# Editing a minibinder against the Rubrivivax gelatinosus acyltransferase

Target acyltransferase: MPAASRPLSRRLVRALQARGLARPGRPFGWFTDALGAGSFRGFWQHWNPLYGAVLQTLVYQPLRPRVGRAAAGLLTFAVSGWLLHDLPVNLIVHGAAPSRWWPPIVTVSFVLCALLAQAGDRAGLRYAAWPAPARVLANLAQVAACGAAGSAICRLF

Starting minibinder: MKYSLSTLQKILWKKLFKYIVKSEILVYLYFFRAASGGGDEAVTEAIEELEAELEELYEEIREIVAEIIEIMGDDDDDDDDDDGFF

Co-folded model of the target and the binder:
């Protein structure tokens, strides 16, 4: 049965449970779990799991049957970058004057993160067996590379 | 617990949104403190206050979800279609 056909509240509760809501006493344990993940997909699966559950439920699940898994993932990251980051910041700093808005650097960078995580999955790039400092460095380097590339792309405009 | 399922769901969405916004702010504060070398007492105090708020909010969310599960019951469908985004 497709997940999107279930009641919204059941889908949200399952998404929260899958991301570890049942674990007591670790509101920021996901930060260290994400940094220590054995793949870049794993990094994003652990990053802010309550936010991940909401994105899963509201954005990914409705899109998944219409555009397929890969495209739904990219669009979910784009929505996250736009609605929580670039749009609110521009509204706060520049008001409803789109001609003055900064380029959508977070949105572009997040789409690049999704692409890199998907590419890493397809290539079988796994580093769970690496020492913890190496896993942290790998994940941070990938975030930084996507941010740098997103910044460079935004400078072209 | 006296709240209806509909009321619990509304409370859950409100608390989740609050948690998401505050947790993103906390991440920005961590990076700000690291970039500034630390030692700004006002930044450190804001971080500690936000960490305490998020810890309390997380436990409230856990409690609400447990109450919702108690009312709705577990979904016993064998669902293999739910692949997380990615």
């Amino acid at each position: 049965m497709p997940a999107a056909s279930r009641p919204l509240s059941r889908r949200l509760v399952r998404a929260l449970q899958a991301r570890g809501l049942a674990r007591p006493g670790r509101p920021f344990g996901w930060f260290t779990d994400a940094l220590g993940a054995g793949s870049f997909r794993g990094f994003w699966q652990h990053w802010n799991p309550l936010y991940g559950a909401v994105l899963q439920t509201l954005v990914y699940q409705p899109l998944r049957p219409r555009v397929g898994r890969a495209a739904a993932g990219l669009l979910t990251f784009a929505v996250s970058g736009w609605l929580l980051h670039d749009l609110p910041v521009n509204l706060i700093v520049h008001g409803a004057a789109p001609s003055r808005w900064w380029p959508p650097i977070v949105t572009v960078s997040f789409v690049l993160c999704a692409l890199l995580a998907q590419a890493g999955d397809r290539a079988g790039l796994r580093y769970a067996a690496w020492p913890a400092p190496a896993r942290v460095l790998a994940n941070l380097a990938q975030v930084a590379a996507c941010g740098a590339a997103g910044s460079a792309i935004c400078r072209l405009f | 617990m006296k709240y209806s399922l509909s009321t619990l769901q509304k409370i859950l969405w409100k608390k989740l949104f609050k948690y998401i916004v505050k947790s993103e702010i906390l991440v920005y504060l961590y990076f700000f403190r690291a970039a500034s070398g630390g030692g700004d007492e006002a930044v450190t105090e804001a971080i500690e206050e936000l960490e305490a708020e998020l810890e309390e909010l997380y436990e409230e969310i856990r409690e609400i979800v447990a109450e919702i599960i108690e009312i709705m019951g577990d979904d016993d469908d064998d669902d293999d279609d739910d692949d997380g985004f990615f």

All structures and binding outcomes here were predicted from computer models, not measured.

## Mutant 1: I20L/M72L

In the starting design, the first template, Ile20 on helix 1 touched target Tyr51 and Val54, while Met72 on helix 2 met target Arg10 through side chain and backbone. What I20L/M72L did, basically, was cut predicted binding sharply.

Leu20 traded target Val54 for Leu50, and Leu72 lost the backbone hydrogen bond. Binder Ser23 and Glu24 also stopped bonding to target Asn48, suggesting that helix 1 had shifted. Neither edit was kept.

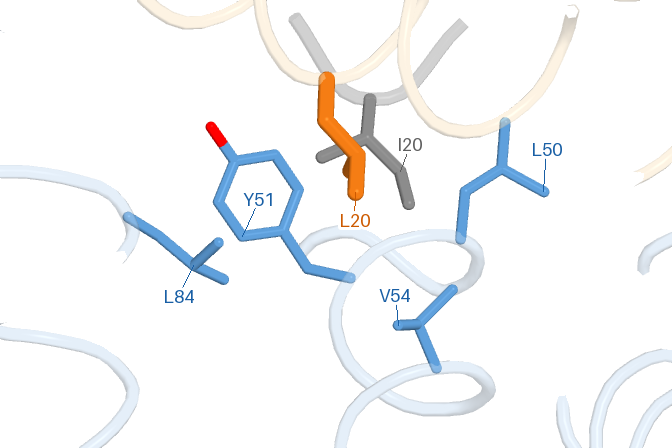
I20L near target Leu50, Tyr51 and Val54, with the old side chain gray, the new one orange and target residues blue. Each close-up shows one of several predicted models, with close polar atoms joined by dashes; the text follows the consensus of the predictions, so the two can differ.

## Mutant 2: E55K/Y58R

On helix 2, Glu55 touched target Pro27, while Tyr58 lay against target Leu21, Pro27 and Leu50 and hydrogen-bonded to nearby backbone. Benchmarked against the template, E55K/Y58R ranked lower for predicted binding.

Lys55 found no lasting partner, and Arg58 reached only target Trp30. Removing a ring from a greasy patch probably hurt, though the edits were not separated. Both were dropped.

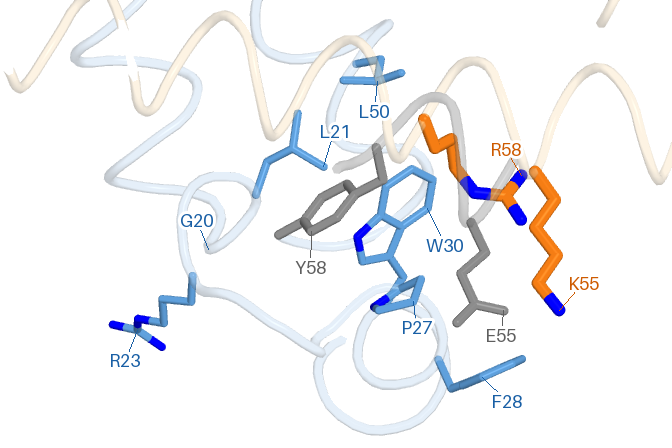
E55K/Y58R with target Leu21, Pro27, Trp30 and Leu50.

## Mutant 3: L54M/R62Q

Leu54 on helix 2 grazed target Pro27 and Phe28, and Arg62 hydrogen-bonded to the backbone of target Leu21 and Ala22. With L54M/R62Q, the modelled binder appeared to hold less tightly.

Met54 reached target Phe28, but Gln62 retained only Leu21. Glutamine may have been too short to span that loop, although Met54 could share the blame. The template stayed.

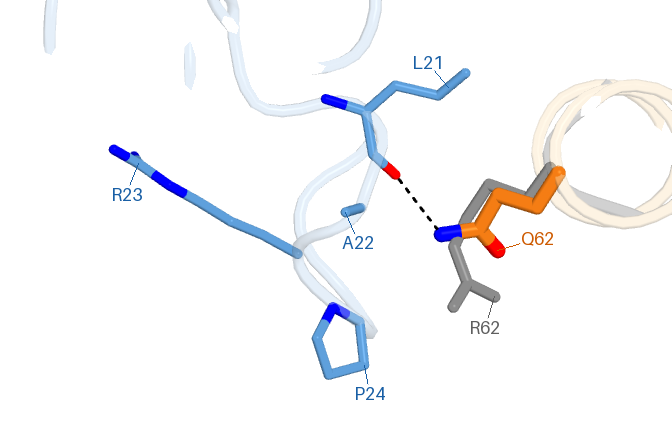
R62Q beside target Leu21, Ala22, Arg23 and Pro24.

## Mutant 4: F86M

Phe86, at the tip of the binder's tail, sat among target Arg41, Phe77, Ala114, Ala117 and Gln118. With F86M installed, the design was predicted to be a roughly equivalent binder.

Met86 filled much the same pocket, giving up target Gln118 and adding Trp44 and a backbone hydrogen bond to Gln45. The pocket apparently did not require a ring. The template was unchanged.

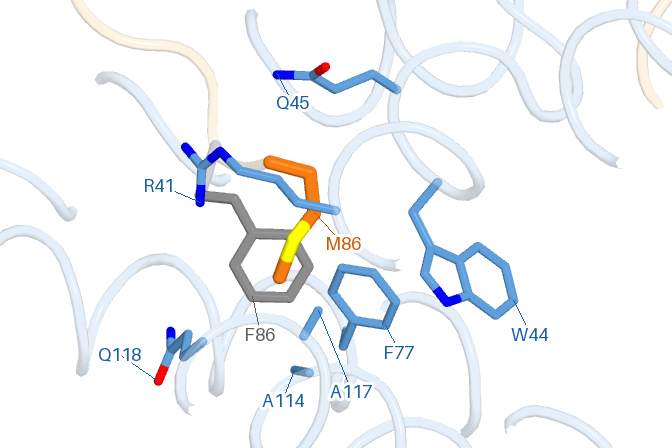
F86M among target Arg41, Trp44, Phe77, Ala114 and Ala117.

## Mutant 5: I20F/E24H

On helix 1, Ile20 touched target Tyr51 and Val54, while Glu24 bonded to target Asn48 and touched Leu84. The effect of I20F/E24H was to reduce predicted binding.

Both new residues engaged target Tyr51, and His24 bonded to the backbone of target Leu84. These contacts seemingly did not repay the loss of Val54 and Asn48, and the pair was discarded.

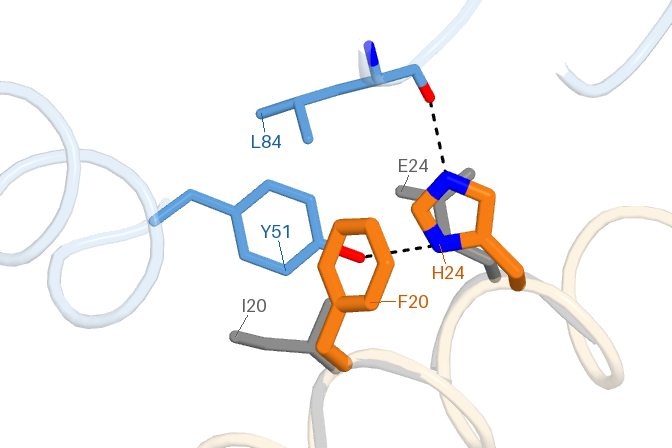
I20F/E24H near target Tyr51 and Leu84, with the old binder laid onto the new pose.

## Mutant 6: Y58W

Binder Tyr58 touched target Leu21, Pro27 and Leu50 and bonded to the backbone of Gly20, Leu21 and Arg23. Compared with the template, Y58W ranked higher for computed binding.

Trp58 kept only the Arg23 hydrogen bond but spread across target Gly20, Leu21, Gly25, Pro49 and Leu50. Burying a broader ring likely outweighed the lost bonds. This mutant became the template.

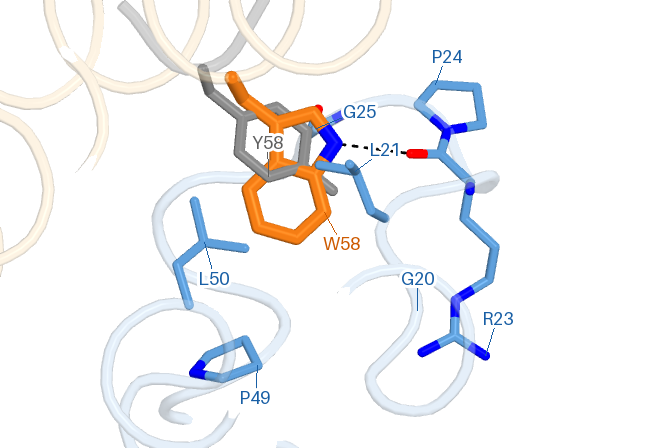
Y58W among target Gly20, Leu21, Arg23, Pro49 and Leu50.

## Mutant 7: R62Y

Binder Arg62 bonded to the backbone of target Leu21 and Ala22 and leaned on Leu21 and Arg23. With R62Y, the binder appeared to grip less tightly in the model.

Tyr62 lay along target residues Leu21 to Pro24 without hydrogen-bonding to them. Exposed backbone carbonyls probably suited arginine's donor groups better than a ring, and Arg62 stayed.

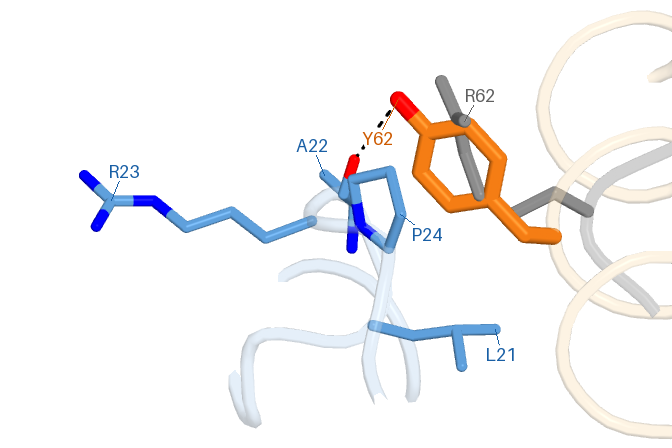
R62Y alongside target Leu21, Ala22, Arg23 and Pro24.

## Mutant 8: E51Y

Glu51 on helix 2 only brushed target Pro27. With E51Y in place, the design was expected to be an inferior binder.

The new tyrosine reached target Phe28, but helix 1 lost its hydrogen bonds to target Trp30 and Asn48. Extra bulk at the rim may have nudged the binder out of position. The edit was dropped.

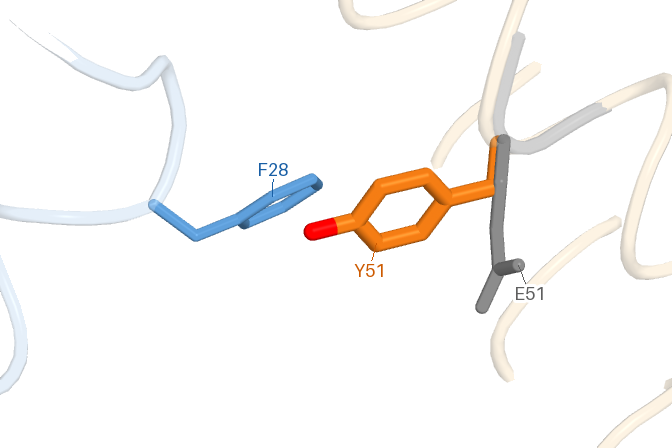
E51Y near target Phe28, with the old binder laid onto the new pose.

## Mutant 9: Q9E

Gln9, early in helix 1, touched and hydrogen-bonded to target Ser9. What Q9E did was boost predicted binding.

Glu9 made the same contacts, so they did not explain the gain. A negative charge might have suited this arginine-rich target helix. Q9E joined Y58W in the template.

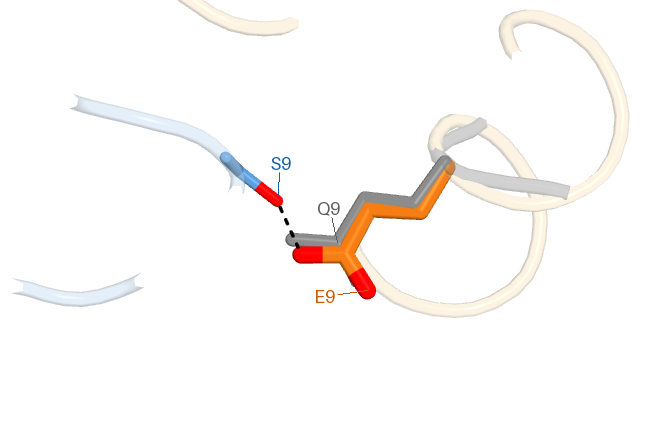
Q9E beside target Ser9.

## Mutant 10: D74I/F86M

Asp74, just past helix 2, had no stable target partner, while binder Phe86 touched target Arg41, Phe77 and Ala117. Set against the template, D74I/F86M ranked higher for predicted binding.

Ile74 settled against target Arg10 and Val13, and the backbone of binder Asp75 bonded to target Arg14. Met86 added target Trp44 and Ala114. Since F86M alone had been neutral, the nonpolar contact at 74 was the likelier cause, though that comparison used an earlier template. Both edits were carried forward.

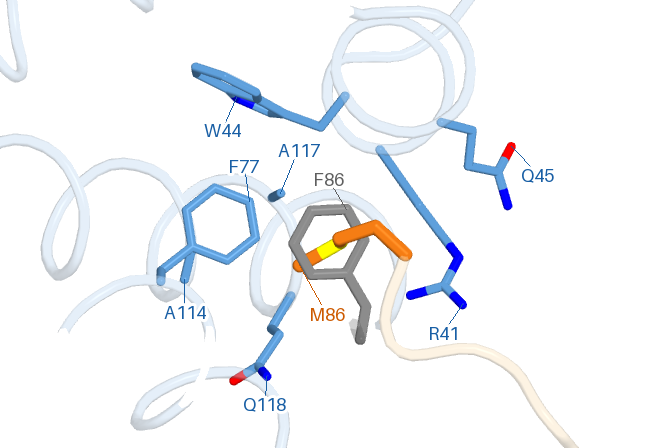
F86M among target Arg41, Trp44, Phe77 and Ala114, with the old binder laid onto the new pose.

## Mutant 11: E59D

Glu59 on helix 2 made no persistent contact with the target. With E59D, the modelled binder appeared to bind about as tightly.

Asp59 bonded to the backbone of target Gly25, while binder Asp75 lost its bond to target Arg14. The changes may have cancelled out, and the template kept Glu59.

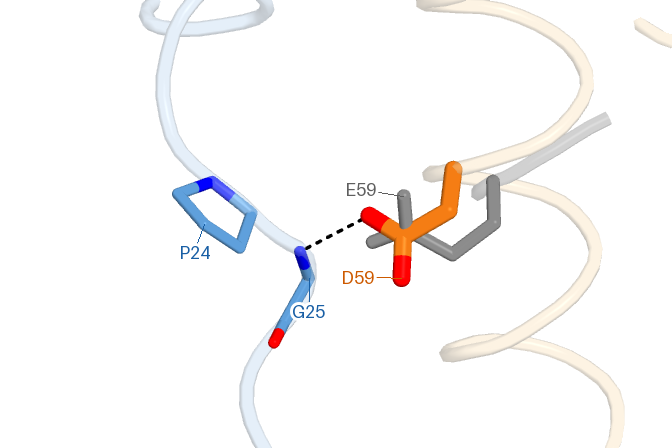
E59D near target Pro24 and Gly25.

## Mutant 12: G84P

Gly84 in the binder's tail skimmed target Arg41, Gln56, Tyr60 and Arg69. With G84P installed, the design was predicted to be a far inferior binder.

Pro84 touched target Tyr60, but binder Asp80 lost its salt bridge to target Arg10, and binder Asp81 its backbone bond to target Met1. Proline's restricted backbone probably blocked a tail shape that glycine allowed. Gly84 stayed.

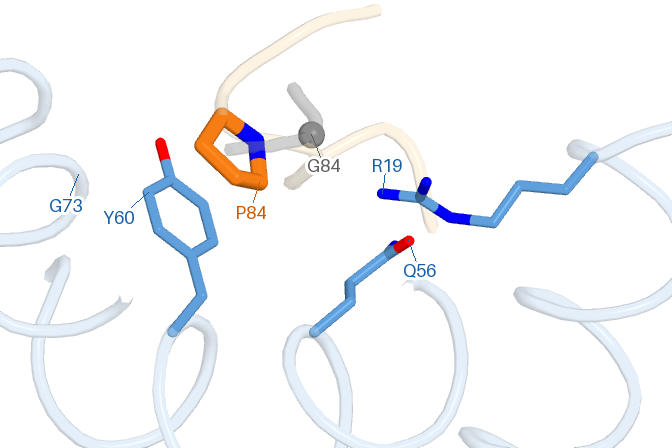
G84P among target Arg19, Gln56, Tyr60 and Gly73.

## Mutant 13: S23H

Ser23 on helix 1 hydrogen-bonded to target Asn48. In short, S23H reduced computed binding.

His23 instead contacted target Phe28 and bonded to Tyr51, while binder Tyr19 lost its bond to target Trp30. The ring was likely too large to take serine's place, and the edit was not kept.

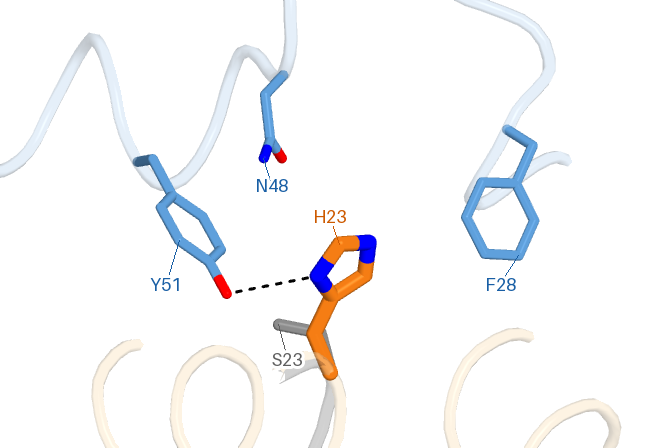
S23H near target Phe28, Asn48 and Tyr51, with the old binder laid onto the new pose.

## Mutant 14: M86W

Binder Met86 nestled among target Arg41, Trp44, Phe77, Ala114 and Ala117. Benchmarked against the template, M86W ranked lower for predicted binding.

Trp86 kept those neighbours and added target Gln45, Gln118 and Arg19, but binder Asp78 and Asp80 lost contacts with target Arg10. Accommodating the larger ring may have displaced the rest of the tail. Met86 remained.

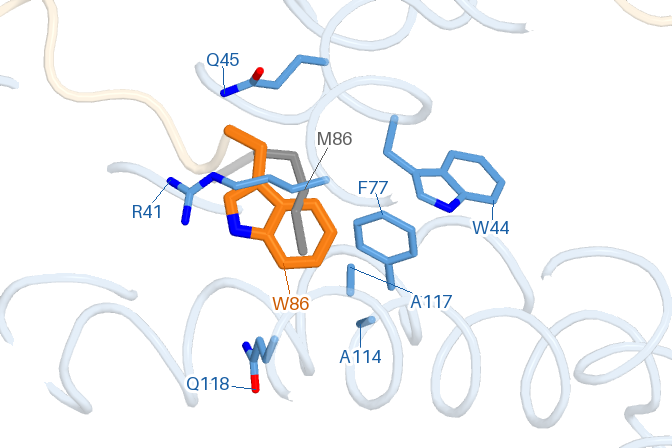
M86W among target Arg41, Trp44, Gln45, Phe77 and Gln118.

## Mutant 15: R62Y/G84P

Binder Arg62 bonded to target Leu21 and touched Arg23, while binder Gly84 sat loosely near target Gln56 and Tyr60. With R62Y/G84P, the binder appeared to hold far less tightly in the model.

Tyr62 touched only Leu21, without the hydrogen bond, and Pro84 merely grazed target Gln45. Each edit had hurt alone, so both probably contributed. The template stood.

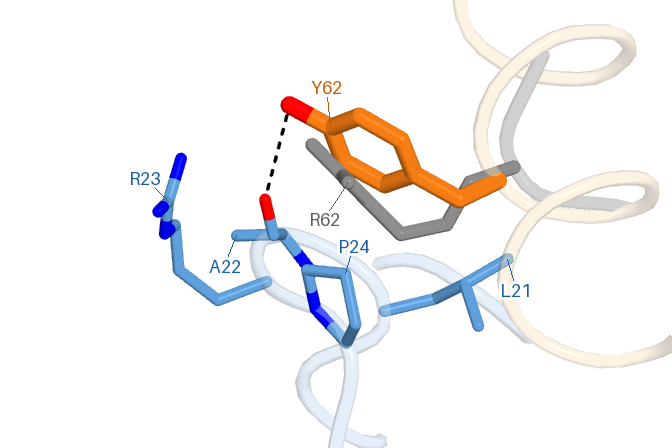
R62Y next to target Leu21, Ala22, Arg23 and Pro24.

## Mutant 16: W58F

Binder Trp58 rested on target Leu21, Pro49 and Leu50. With W58F in place, the design was expected to be a weaker binder.

Phe58 exchanged target Pro49 for Pro27, much as the original tyrosine had sat. A single ring apparently filled this site less well, and Trp58 was retained.

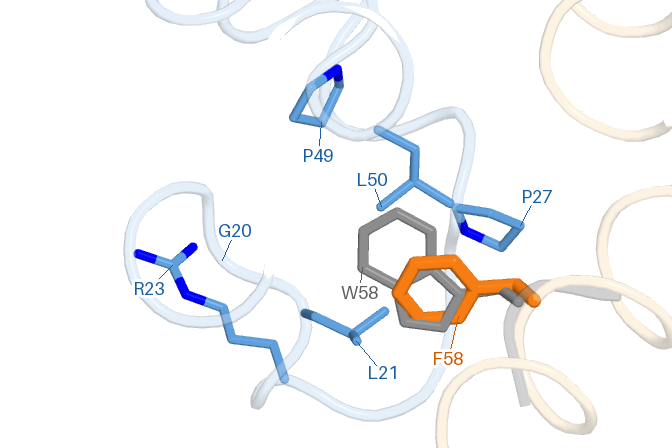
W58F among target Leu21, Pro27, Pro49 and Leu50.

## The final design and what the predictions favored

The best design carried Q9E/Y58W/D74I/F86M and was predicted to bind far better than the start, with a confidently modelled interface.

Final sequence: MKYSLSTLEKILWKKLFKYIVKSEILVYLYFFRAASGGGDEAVTEAIEELEAELEELWEEIREIVAEIIEIMGIDDDDDDDDDGFM

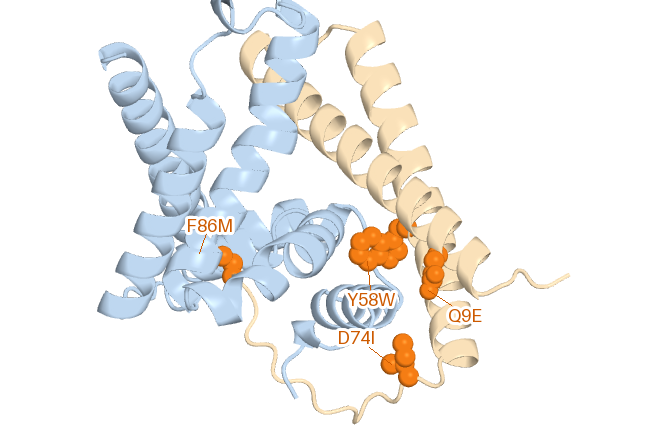
The whole final complex, with the target pale blue, the binder pale orange and the Q9E/Y58W/D74I/F86M side chains as orange spheres.

On helix 1, the predictions favored a nonpolar face of Trp13, Leu16 and Ile20 around target Val54, plus glutamate at position 9. Small Ser23 and acidic Glu24 bonded to target Asn48, and every mutant that lost either bond ranked lower. On helix 2, they favored tryptophan at 58 against target Leu21, Pro49 and Leu50, and arginine at 62 to bond with the target's backbone.

In the tail, the preferred pattern was probably a nonpolar residue at 74, followed by aspartates facing target arginines, flexible Gly84, Phe85 against target Tyr60 and Phe77, and methionine or phenylalanine at 86. The predictions argued against histidine at binder position 23, tyrosine at 51 or 62, tryptophan at 86 and, most strongly, proline at 84.